# Substitutions in a nanobody against a Skp1-related protein

The target is a Skp1-related protein from Rhabditophanes sp. KR3021: MSSTCTLPVMSVDKVEYDLTGNVVKQSGTLSQMVSDLGIDLDSEQPLDIERIELNNCSGHILKAVIEWAEANQKALEKFENETEFEAVQDELAEFNDKFVNDKRLVIFELILAANYLDMKDLFTAATDFVSETLRLHDPEKIREMWGLENDFDPEDIAEKKHEMDIDDPNE

The binder starts as this nanobody (VHH): QVQLQESGGGLVQPGGSLRLSCAASGSTVSSSTVGWYRQAPGKQREPVAISVTTVATGYAEPVKGRFTISRDNAQNKVYLQMNSLKPEDTAVYYCWLRGWFSPDGSWGQGTQVTVSS

Predicted starting complex, target first:
């Protein structure tokens, strides 16, 4: 049986990952790269290409990006096996709450990676979390986020949402 | 208060097509899980299609290959394209939406789809 090919990538700090088509399709940047190179990730034949350097992503952040992308696909597989719409909804809500909370200390690094990789869904998830935190005026969460990304301004986040053709839902 | 309004239902012959639309207000489609359920007379409401992100979608087995869920984030709408309709697809179709960080989902009022000769 043919195998599904993976896209070999490497972070700026030289951590190697092999990305599935499910992860690649969630990234506009990687999808465009694959298209430009004539790569078919659904091919039965293995890829023989040099590992692609992703110079704006640390290995730690790229791992988090991959985990998020794969969880979305894994939840859909559970939907098919369980035939319960509510089970998918509950699992995704629990995952998203845990994911963003666990990554709040690096939330701006995730936003930068989502922007670099053109991952609109992840970018929206992360920027909505920041916007919600500011709207509720939660000082502990604000201090934690700003402690890791001292150069970010909430207005800069809104401008990046506009540049990615994503409307701010809190307006 | 999240509000969902379905439209596009109607009477159609077997083999025909319909496109259901769901307009959302009070919540944002682009940062939500969205979906469609249906309820035939005398039956329990059942899931039809789910979209967790723009690219992560799932379908109930009876509709795979025939139905397509999609979203229009700029207009804050969700769609269900239904092709190759069969009499067993006759039901009231409900739009559902739950913000990714919300504890609860919201339901629309439903739109009737009738597939009959």
């Amino acid at each position: 049986m043919s195998s599904t090919c993976t896209l070999p990538v490497m972070s700026v700090d030289k951590v190697e990952y092999d990305l599935t088509g499910n992860v690649v399709k969630q990234s506009g940047t990687l999808s465009q790269m694959v298209s430009d190179l004539g790569i078919d990730l659904d091919s039965e034949q293995p890829l023989d290409i040099e590992r692609i350097e992703l110079n704006n992503c640390s290995g730690h952040i790229l791992k988090a990006v991959i985990e998020w992308a794969e969880a979305n696909q894994k939840a859909l597989e559970k939907f098919e096996n369980e035939t319960e719409f509510e089970a998918v909804q509950d699992e995704l809500a629990e995952f998203n709450d845990k994911f963003v909370n666990d990554k709040r200390l690096v939330i701006f690094e995730l936003i930068l990676a989502a922007n670099y990789l053109d991952m609109k869904d992840l970018f929206t998830a992360a920027t909505d979390f920041v916007s919600e935190t500011l709207r509720l005026h939660d000082p502990e969460k604000i201090r934690e986020m700003w402690g890791l990304e001292n150069d970010f301004d909430p207005e800069d986040i809104a401008e990046k949402k506009h540049e990615m053709d994503i409307d701010d839902p809190n307006e | 208060q999240v509000q969902l309004q379905e439209s596009g239902g109607g009477l159609v012959q077997p083999g025909g097509s319909l496109r259901l639309s769901c307009a959302a207000s009070g919540s944002t489609v682009s940062s939500s899980t969205v979906g469609w359920y249906r309820q035939a007379p005398g039956k329990q409401r059942e899931p039809v299609a789910i979209s967790v992100t723009t690219v992560a979608t799932g379908y109930a087995e009876p509709v795979k290959g025939r139905f397509t869920i999609s979203r229009d984030n700029a207009q804050n709408k969700v769609y269900l394209q239904m092709n190759s309709l069969k009499p067993e697809d006759t039901a009231v179709y409900y739009c559902w939406l739950r913000g990714w960080f919300s504890p609860d989902g919201s339901w629309g009022q439903g739109t009737q789809v009738t597939v009959s000769s």

The site is mostly helical. In the starting model, the binder's CDR2 loop reaches from target Gln26 and Asp121 to a hydrophobic patch around target Leu76, Phe79 and Phe85, which framework residues help cover. CDR3 lies along target Gln89, Asp90, Asn96, Val100 and Ala125, while CDR1 forms a hydrogen bond to target Asp128. Residues are numbered sequentially along each chain, not by an antibody scheme.

All structures and binding effects described here are computed, and only experiments could confirm them.

## W100Y

Can tyrosine stand in for the binder's Trp100 in CDR3? W100Y is predicted to diminish binding. The tryptophan rests against target Asp121, Thr124 and Ala125, whereas the tyrosine design cannot be placed reliably on the target. A single ring may cover this helical surface less well than the broad indole.

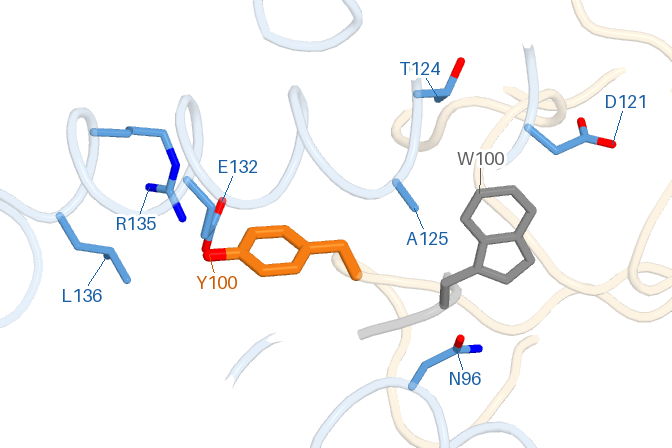
W100Y laid onto the earlier pose, with the old side chain gray, the new one orange and target residues, including Asp121, Thr124 and Ala125, blue. In every panel, a dashed line is a polar contact in that particular model; the text goes by what most predictions agree on, which may be fewer bonds.

## V55L

What happens when binder Val55 in CDR2 grows to leucine? V55L is computed to be unfavorable. Valine touches target Gln26, but leucine leaves the binding geometry uncertain. Its longer side chain, which branches farther from the backbone, may fit this spot poorly.

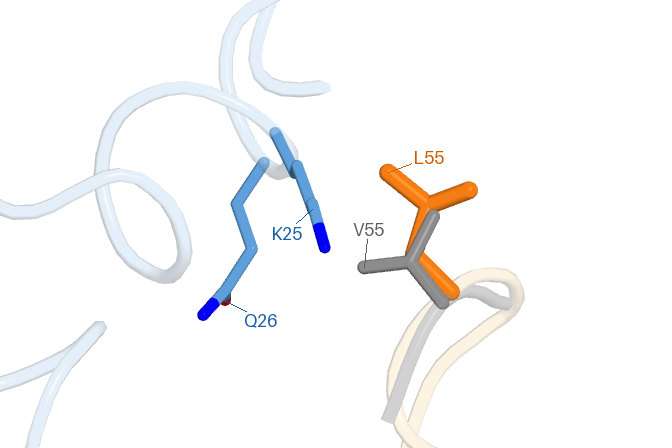
V55L beside target Lys25 and Gln26.

## V55S

How does a small polar residue fare there? V55S is inferior by the score. Serine could in principle hydrogen-bond to target Gln26, which valine contacts, yet no dependable pose emerges. Valine's nonpolar surface may be worth more here than a hydroxyl.

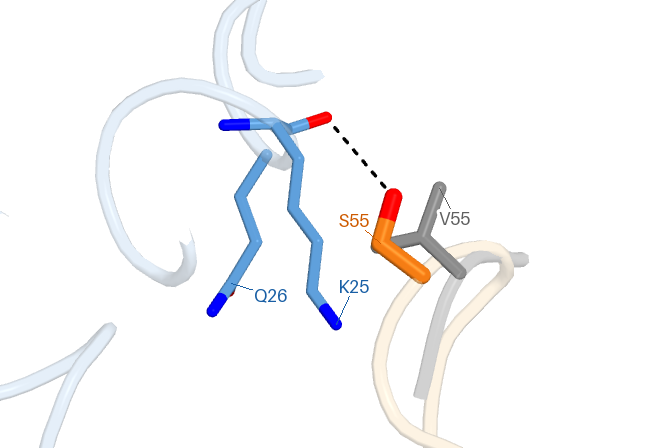
V55S with target Lys25 and Gln26.

## V52L

Does leucine suit the place of binder Val52 in CDR2? V52L is predicted to destabilize the complex. Valine sits against target Leu76 and Leu92, and the leucine design finds no well-defined placement. Since both side chains are hydrophobic, size or shape is the likely difficulty.

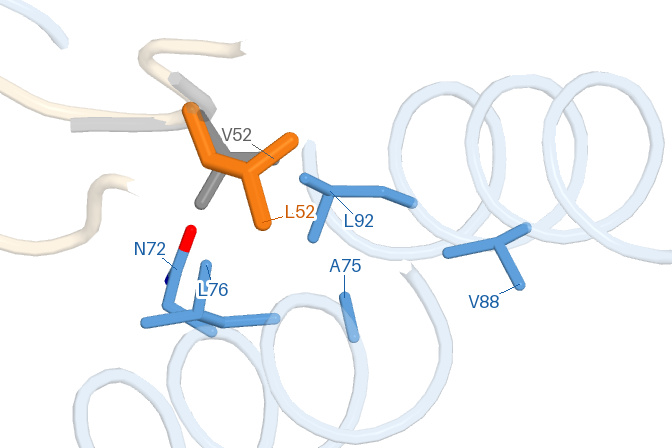
V52L among target Asn72, Ala75, Leu76, Val88 and Leu92.

## V52I

What about isoleucine at the same position? V52I is predicted to boost binding. Ile52 keeps valine's contact with target Leu76 and trades Leu92 for Asn72 and Ala75. Elsewhere, binder Trp100 gains a backbone hydrogen bond to target Asn96, while binder Thr28 leaves target Pro169.

Isoleucine is the same size as leucine but retains valine's branch at the beta carbon, so the benefit probably depends on where the added carbon sits. This design becomes the parent sequence, on which further substitutions are made.

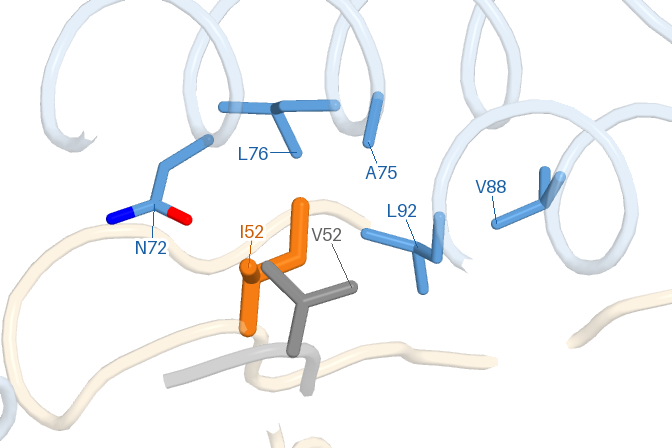
V52I near target Asn72, Ala75, Leu76 and Leu92.

## T53I

Can the neighboring binder Thr53 also take isoleucine? T53I is computed to be strongly unfavorable. Threonine lies against target Asp121, and the new design has no trustworthy pose. Replacing a hydroxyl with a larger hydrocarbon group could crowd the carboxylate and deprive it of a polar partner.

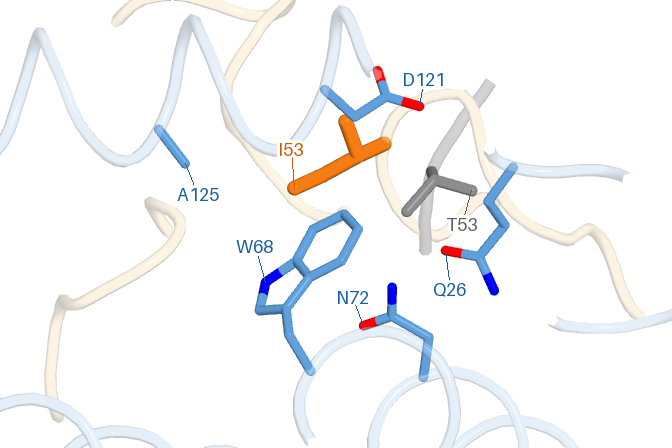
T53I laid onto the earlier pose, near target Trp68, Asn72 and Asp121.

## V55T

Is threonine interchangeable with binder Val55? V55T is predicted to diminish binding. In the parent sequence, valine meets target Lys25 and Gln26; with threonine, the binder's placement is unresolved. The two residues are nearly the same shape, which suggests that nonpolar character matters. Together with leucine and serine, this points to a position that prefers a compact hydrophobic group.

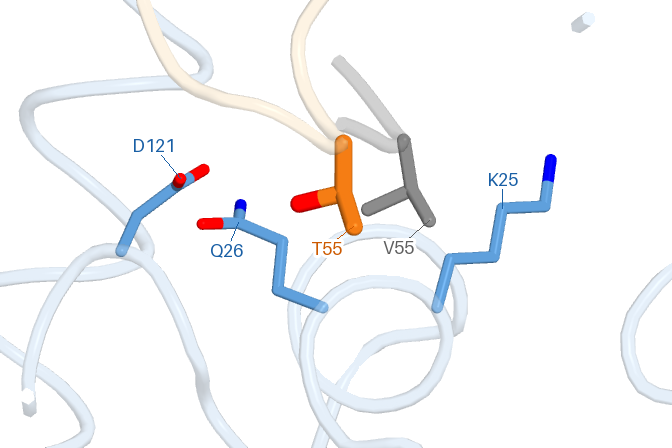
V55T with target Lys25, Gln26 and Asp121.

## T53H

What does histidine do in place of binder Thr53? T53H is far inferior by the score. Threonine's contact with target Asp121 gives way to a model with no reliable arrangement. Histidine can donate hydrogen bonds, but its ring may be too bulky for this space.

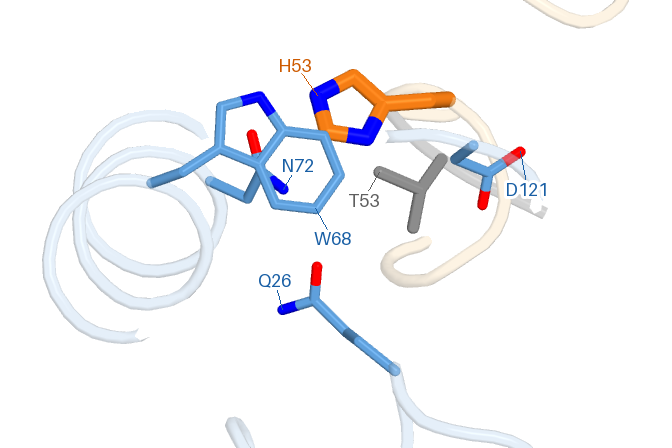
T53H overlaid on the earlier pose, with target Gln26, Trp68, Asn72 and Asp121.

## S30A

What follows from removing the hydroxyl of binder Ser30 in CDR1? S30A is predicted to stabilize the complex. Serine and alanine both only graze target Thr124, so the local contacts do not explain the result.

Elsewhere, binder Arg98 regains a salt bridge with target Asp90, and binder Ile50 and Trp100 meet target Phe85 and Thr124, respectively. Some packing is lost, including that of binder Ser31 against target Asp128. The effect may therefore be indirect. S30A joins V52I in the parent sequence.

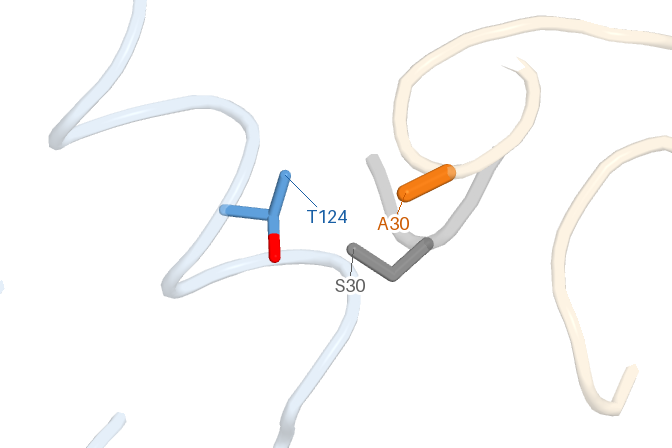
S30A beside target Thr124.

## T33Y

How does an aromatic ring fare at binder Thr33 in CDR1? T33Y is predicted to diminish binding sharply. Threonine contacts target Gln89, while the tyrosine design yields no credible pose. There may be too little room between the binder and this helix for a ring.

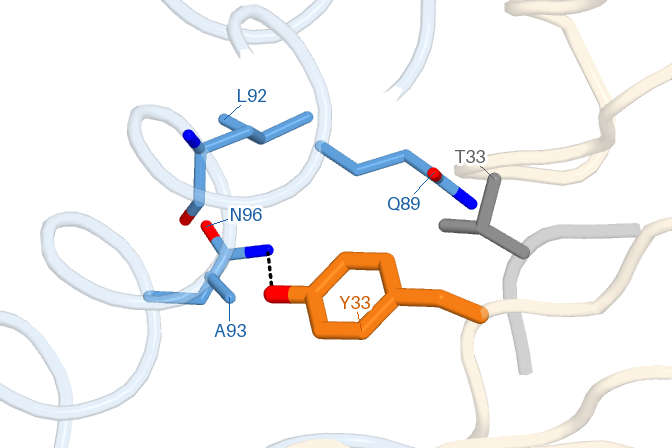
T33Y with target Gln89, Leu92, Ala93 and Asn96.

## T53E

Can binder Thr53 give way to a charged residue? T53E is computed to be highly unfavorable. In the current parent sequence, threonine both touches and hydrogen-bonds to target Asp121. The glutamate design cannot be positioned with confidence. Repulsion between carboxylates is plausible, though size is the simpler common explanation: isoleucine, histidine and glutamate are all larger than threonine.

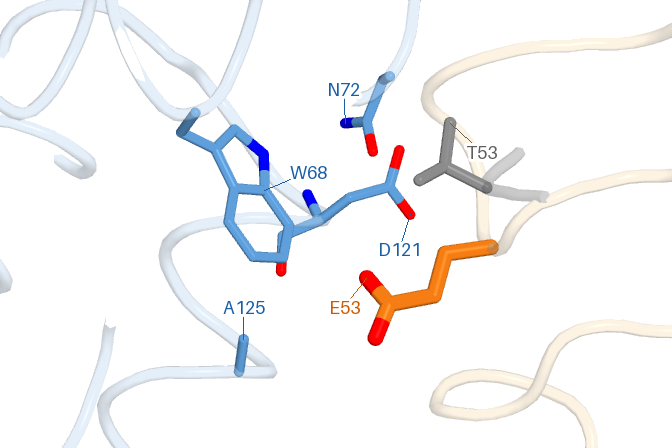
T53E laid onto the earlier pose, near target Trp68, Asn72, Asp121 and Ala125.

## A56V

What happens when binder Ala56 in CDR2 becomes valine? A56V is predicted to boost binding greatly. Alanine reaches only target Leu76, whereas valine keeps that contact and adds Gln26, Asn72 and Gln73. Its extra methyl groups probably fill space that alanine leaves open, and even polar side chains offer carbon surfaces to lean on.

The framework contacts change too. Binder Arg45 forms a salt bridge with target Glu82, binder Tyr37 switches from target Phe85 to Glu82, and binder Pro47 meets target Glu80. The parent sequence now carries S30A/V52I/A56V.

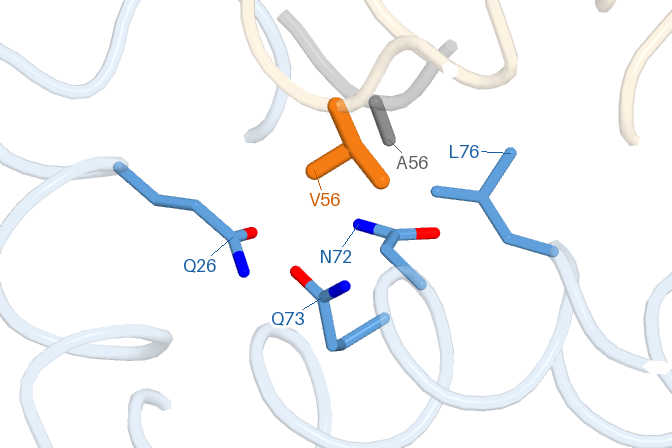
A56V among target Gln26, Asn72, Gln73 and Leu76.

## S102N

Does asparagine suit the place of binder Ser102 in CDR3? By the score, S102N is inferior to the parent sequence. Either residue only brushes target Ala93, which offers no local explanation. The salt bridge between binder Arg45 and target Glu82 disappears, but binder Thr53 gains a hydrogen bond to target Asp121, so the cause remains unclear.

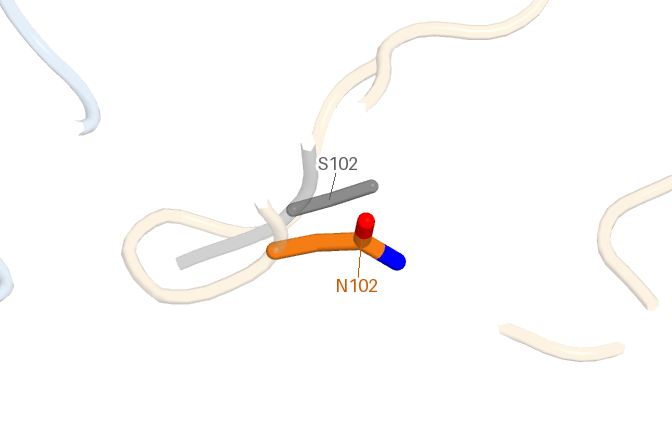
S102N, with no target residue near enough to be drawn.

## W100T

Can a small polar side chain replace binder Trp100? W100T is predicted to destabilize the complex severely. Tryptophan covers target Asp121, Thr124 and Ala125 and makes a backbone hydrogen bond to target Asn96. Threonine holds no lasting contact, the binder shifts, and its Arg45 loses the salt bridge to target Glu82. The indole appears to help anchor the whole pose.

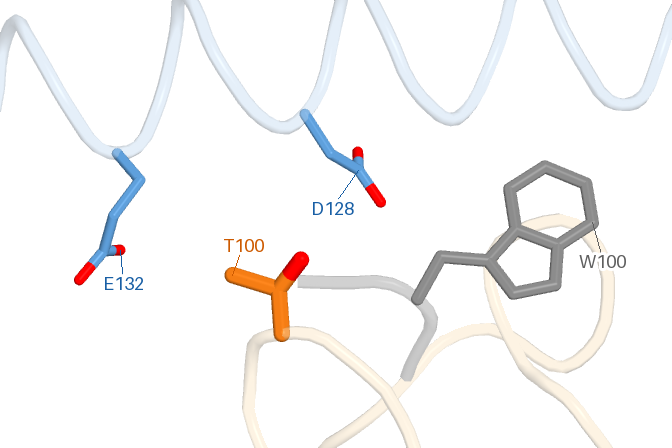
W100T with the old binder laid onto the new pose, near target Asp128 and Glu132.

## I52D

How does an acid fare at binder Ile52? I52D is far inferior by the score. Isoleucine nestles among target Asn72, Ala75, Leu76 and Phe85, while aspartate gives no convincing bound arrangement. Burying a carboxylate in this largely nonpolar patch would probably strip away its water with little compensation.

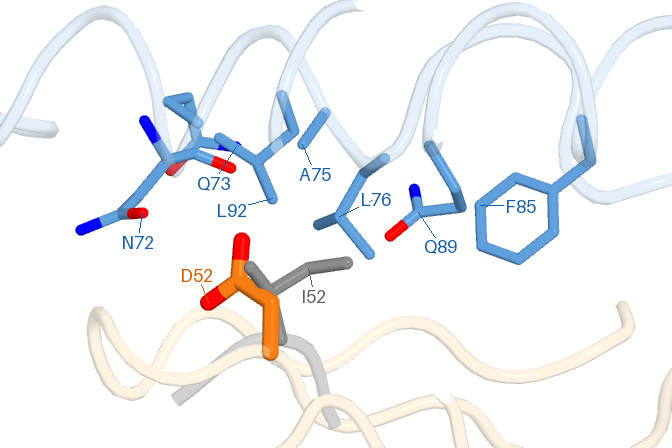
I52D overlaid on the earlier pose, with target residues including Asn72, Ala75, Leu76 and Phe85.

## Y59F

Does the hydroxyl of binder Tyr59 in CDR2 matter? Y59F is computed to be roughly neutral. Tyrosine makes only glancing contact with target Phe79, and phenylalanine just skims target Phe79 and Glu80. The hydroxyl seems to contribute little at this edge of the interface. The parent sequence keeps tyrosine.

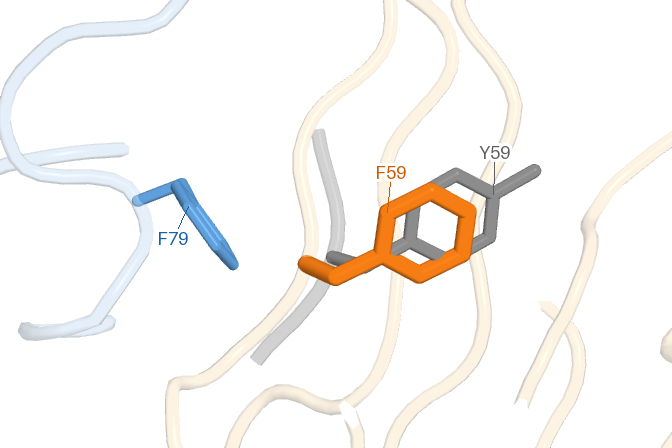
Y59F beside target Phe79.

## F101L

What if binder Phe101 in CDR3 becomes leucine? F101L leaves predicted binding about the same. Phenylalanine lies against target Asn96, Asp97 and Val100; leucine keeps Val100 and reaches target Asp128 and Phe129. One set of contacts may offset the other. The salt bridge from binder Arg45 to target Glu82 is also lost, which suggests that it is dispensable. Phe101 stays in the parent sequence.

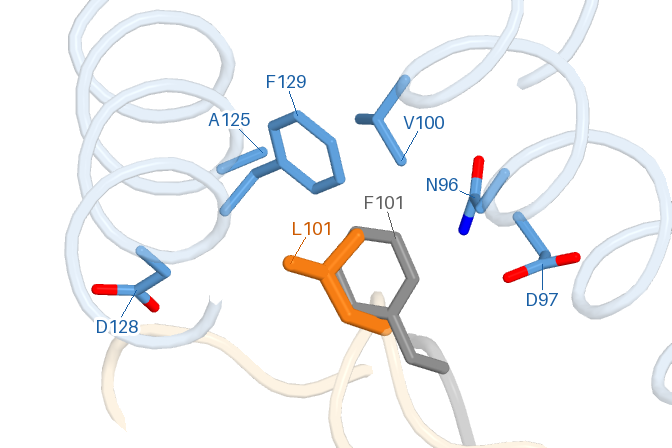
F101L among target Asn96, Asp97, Val100, Asp128 and Phe129.

## W100I

Can an aliphatic side chain do the work of binder Trp100? W100I is computed to be strongly unfavorable. Isoleucine touches target Phe129, giving up tryptophan's contacts with target Asp121, Thr124 and Ala125 and the backbone hydrogen bond to Asn96. Binder Ile50 and Ile52 also part from target Leu76 and Phe85, respectively. Alongside tyrosine and threonine, this suggests that the position needs the indole's size and shape.

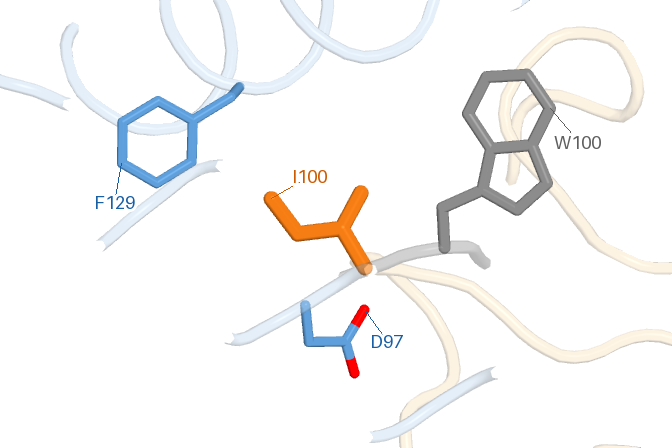
W100I with the old binder laid onto the new pose, near target Asp97 and Phe129.

## S30A/V52I/A56V

The best design carries S30A/V52I/A56V. It is far superior to the start by the score, and its interface is modelled with confidence.

Its sequence is: QVQLQESGGGLVQPGGSLRLSCAASGSTVASSTVGWYRQAPGKQREPVAISITTVVTGYAEPVKGRFTISRDNAQNKVYLQMNSLKPEDTAVYYCWLRGWFSPDGSWGQGTQVTVSS

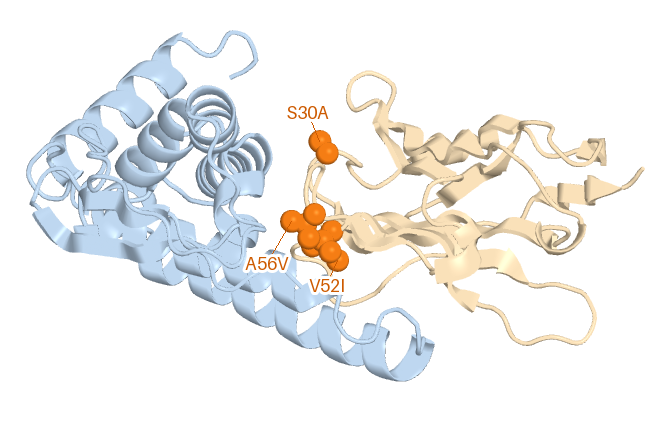
The whole final complex, with the target pale blue, the binder pale orange and the S30A/V52I/A56V side chains as orange spheres.

## What this target wants from a binder

The predictions favor closely fitted, beta-branched side chains in CDR2. Binder Ile52 and Val56 supply hydrophobic bulk against the target helix bearing Asn72 and Leu76, while binder Ile50 covers target Phe79 and Phe85. Binder position 55 does best with valine beside target Gln26. Near target Asp121, the models favor the small, polar Thr53 of the binder, whose neighbor Thr54 supplies hydrogen bonds.

In CDR3, they favor tryptophan at 100, against target Asp121, Thr124 and Ala125, and accept either phenylalanine or leucine at 101. In CDR1, alanine is preferred to serine at 30, for no clear local reason. The final model also pairs binder Ser31, Arg45, Trp96 and Arg98 with target Asp128, Glu82, Phe85 and Asp90, respectively, although no substitution tests these directly.

The computed results argue against leucine or aspartate at binder position 52, larger residues at 53, longer or polar ones at 55, tyrosine at 33, asparagine at 102 and smaller replacements for Trp100.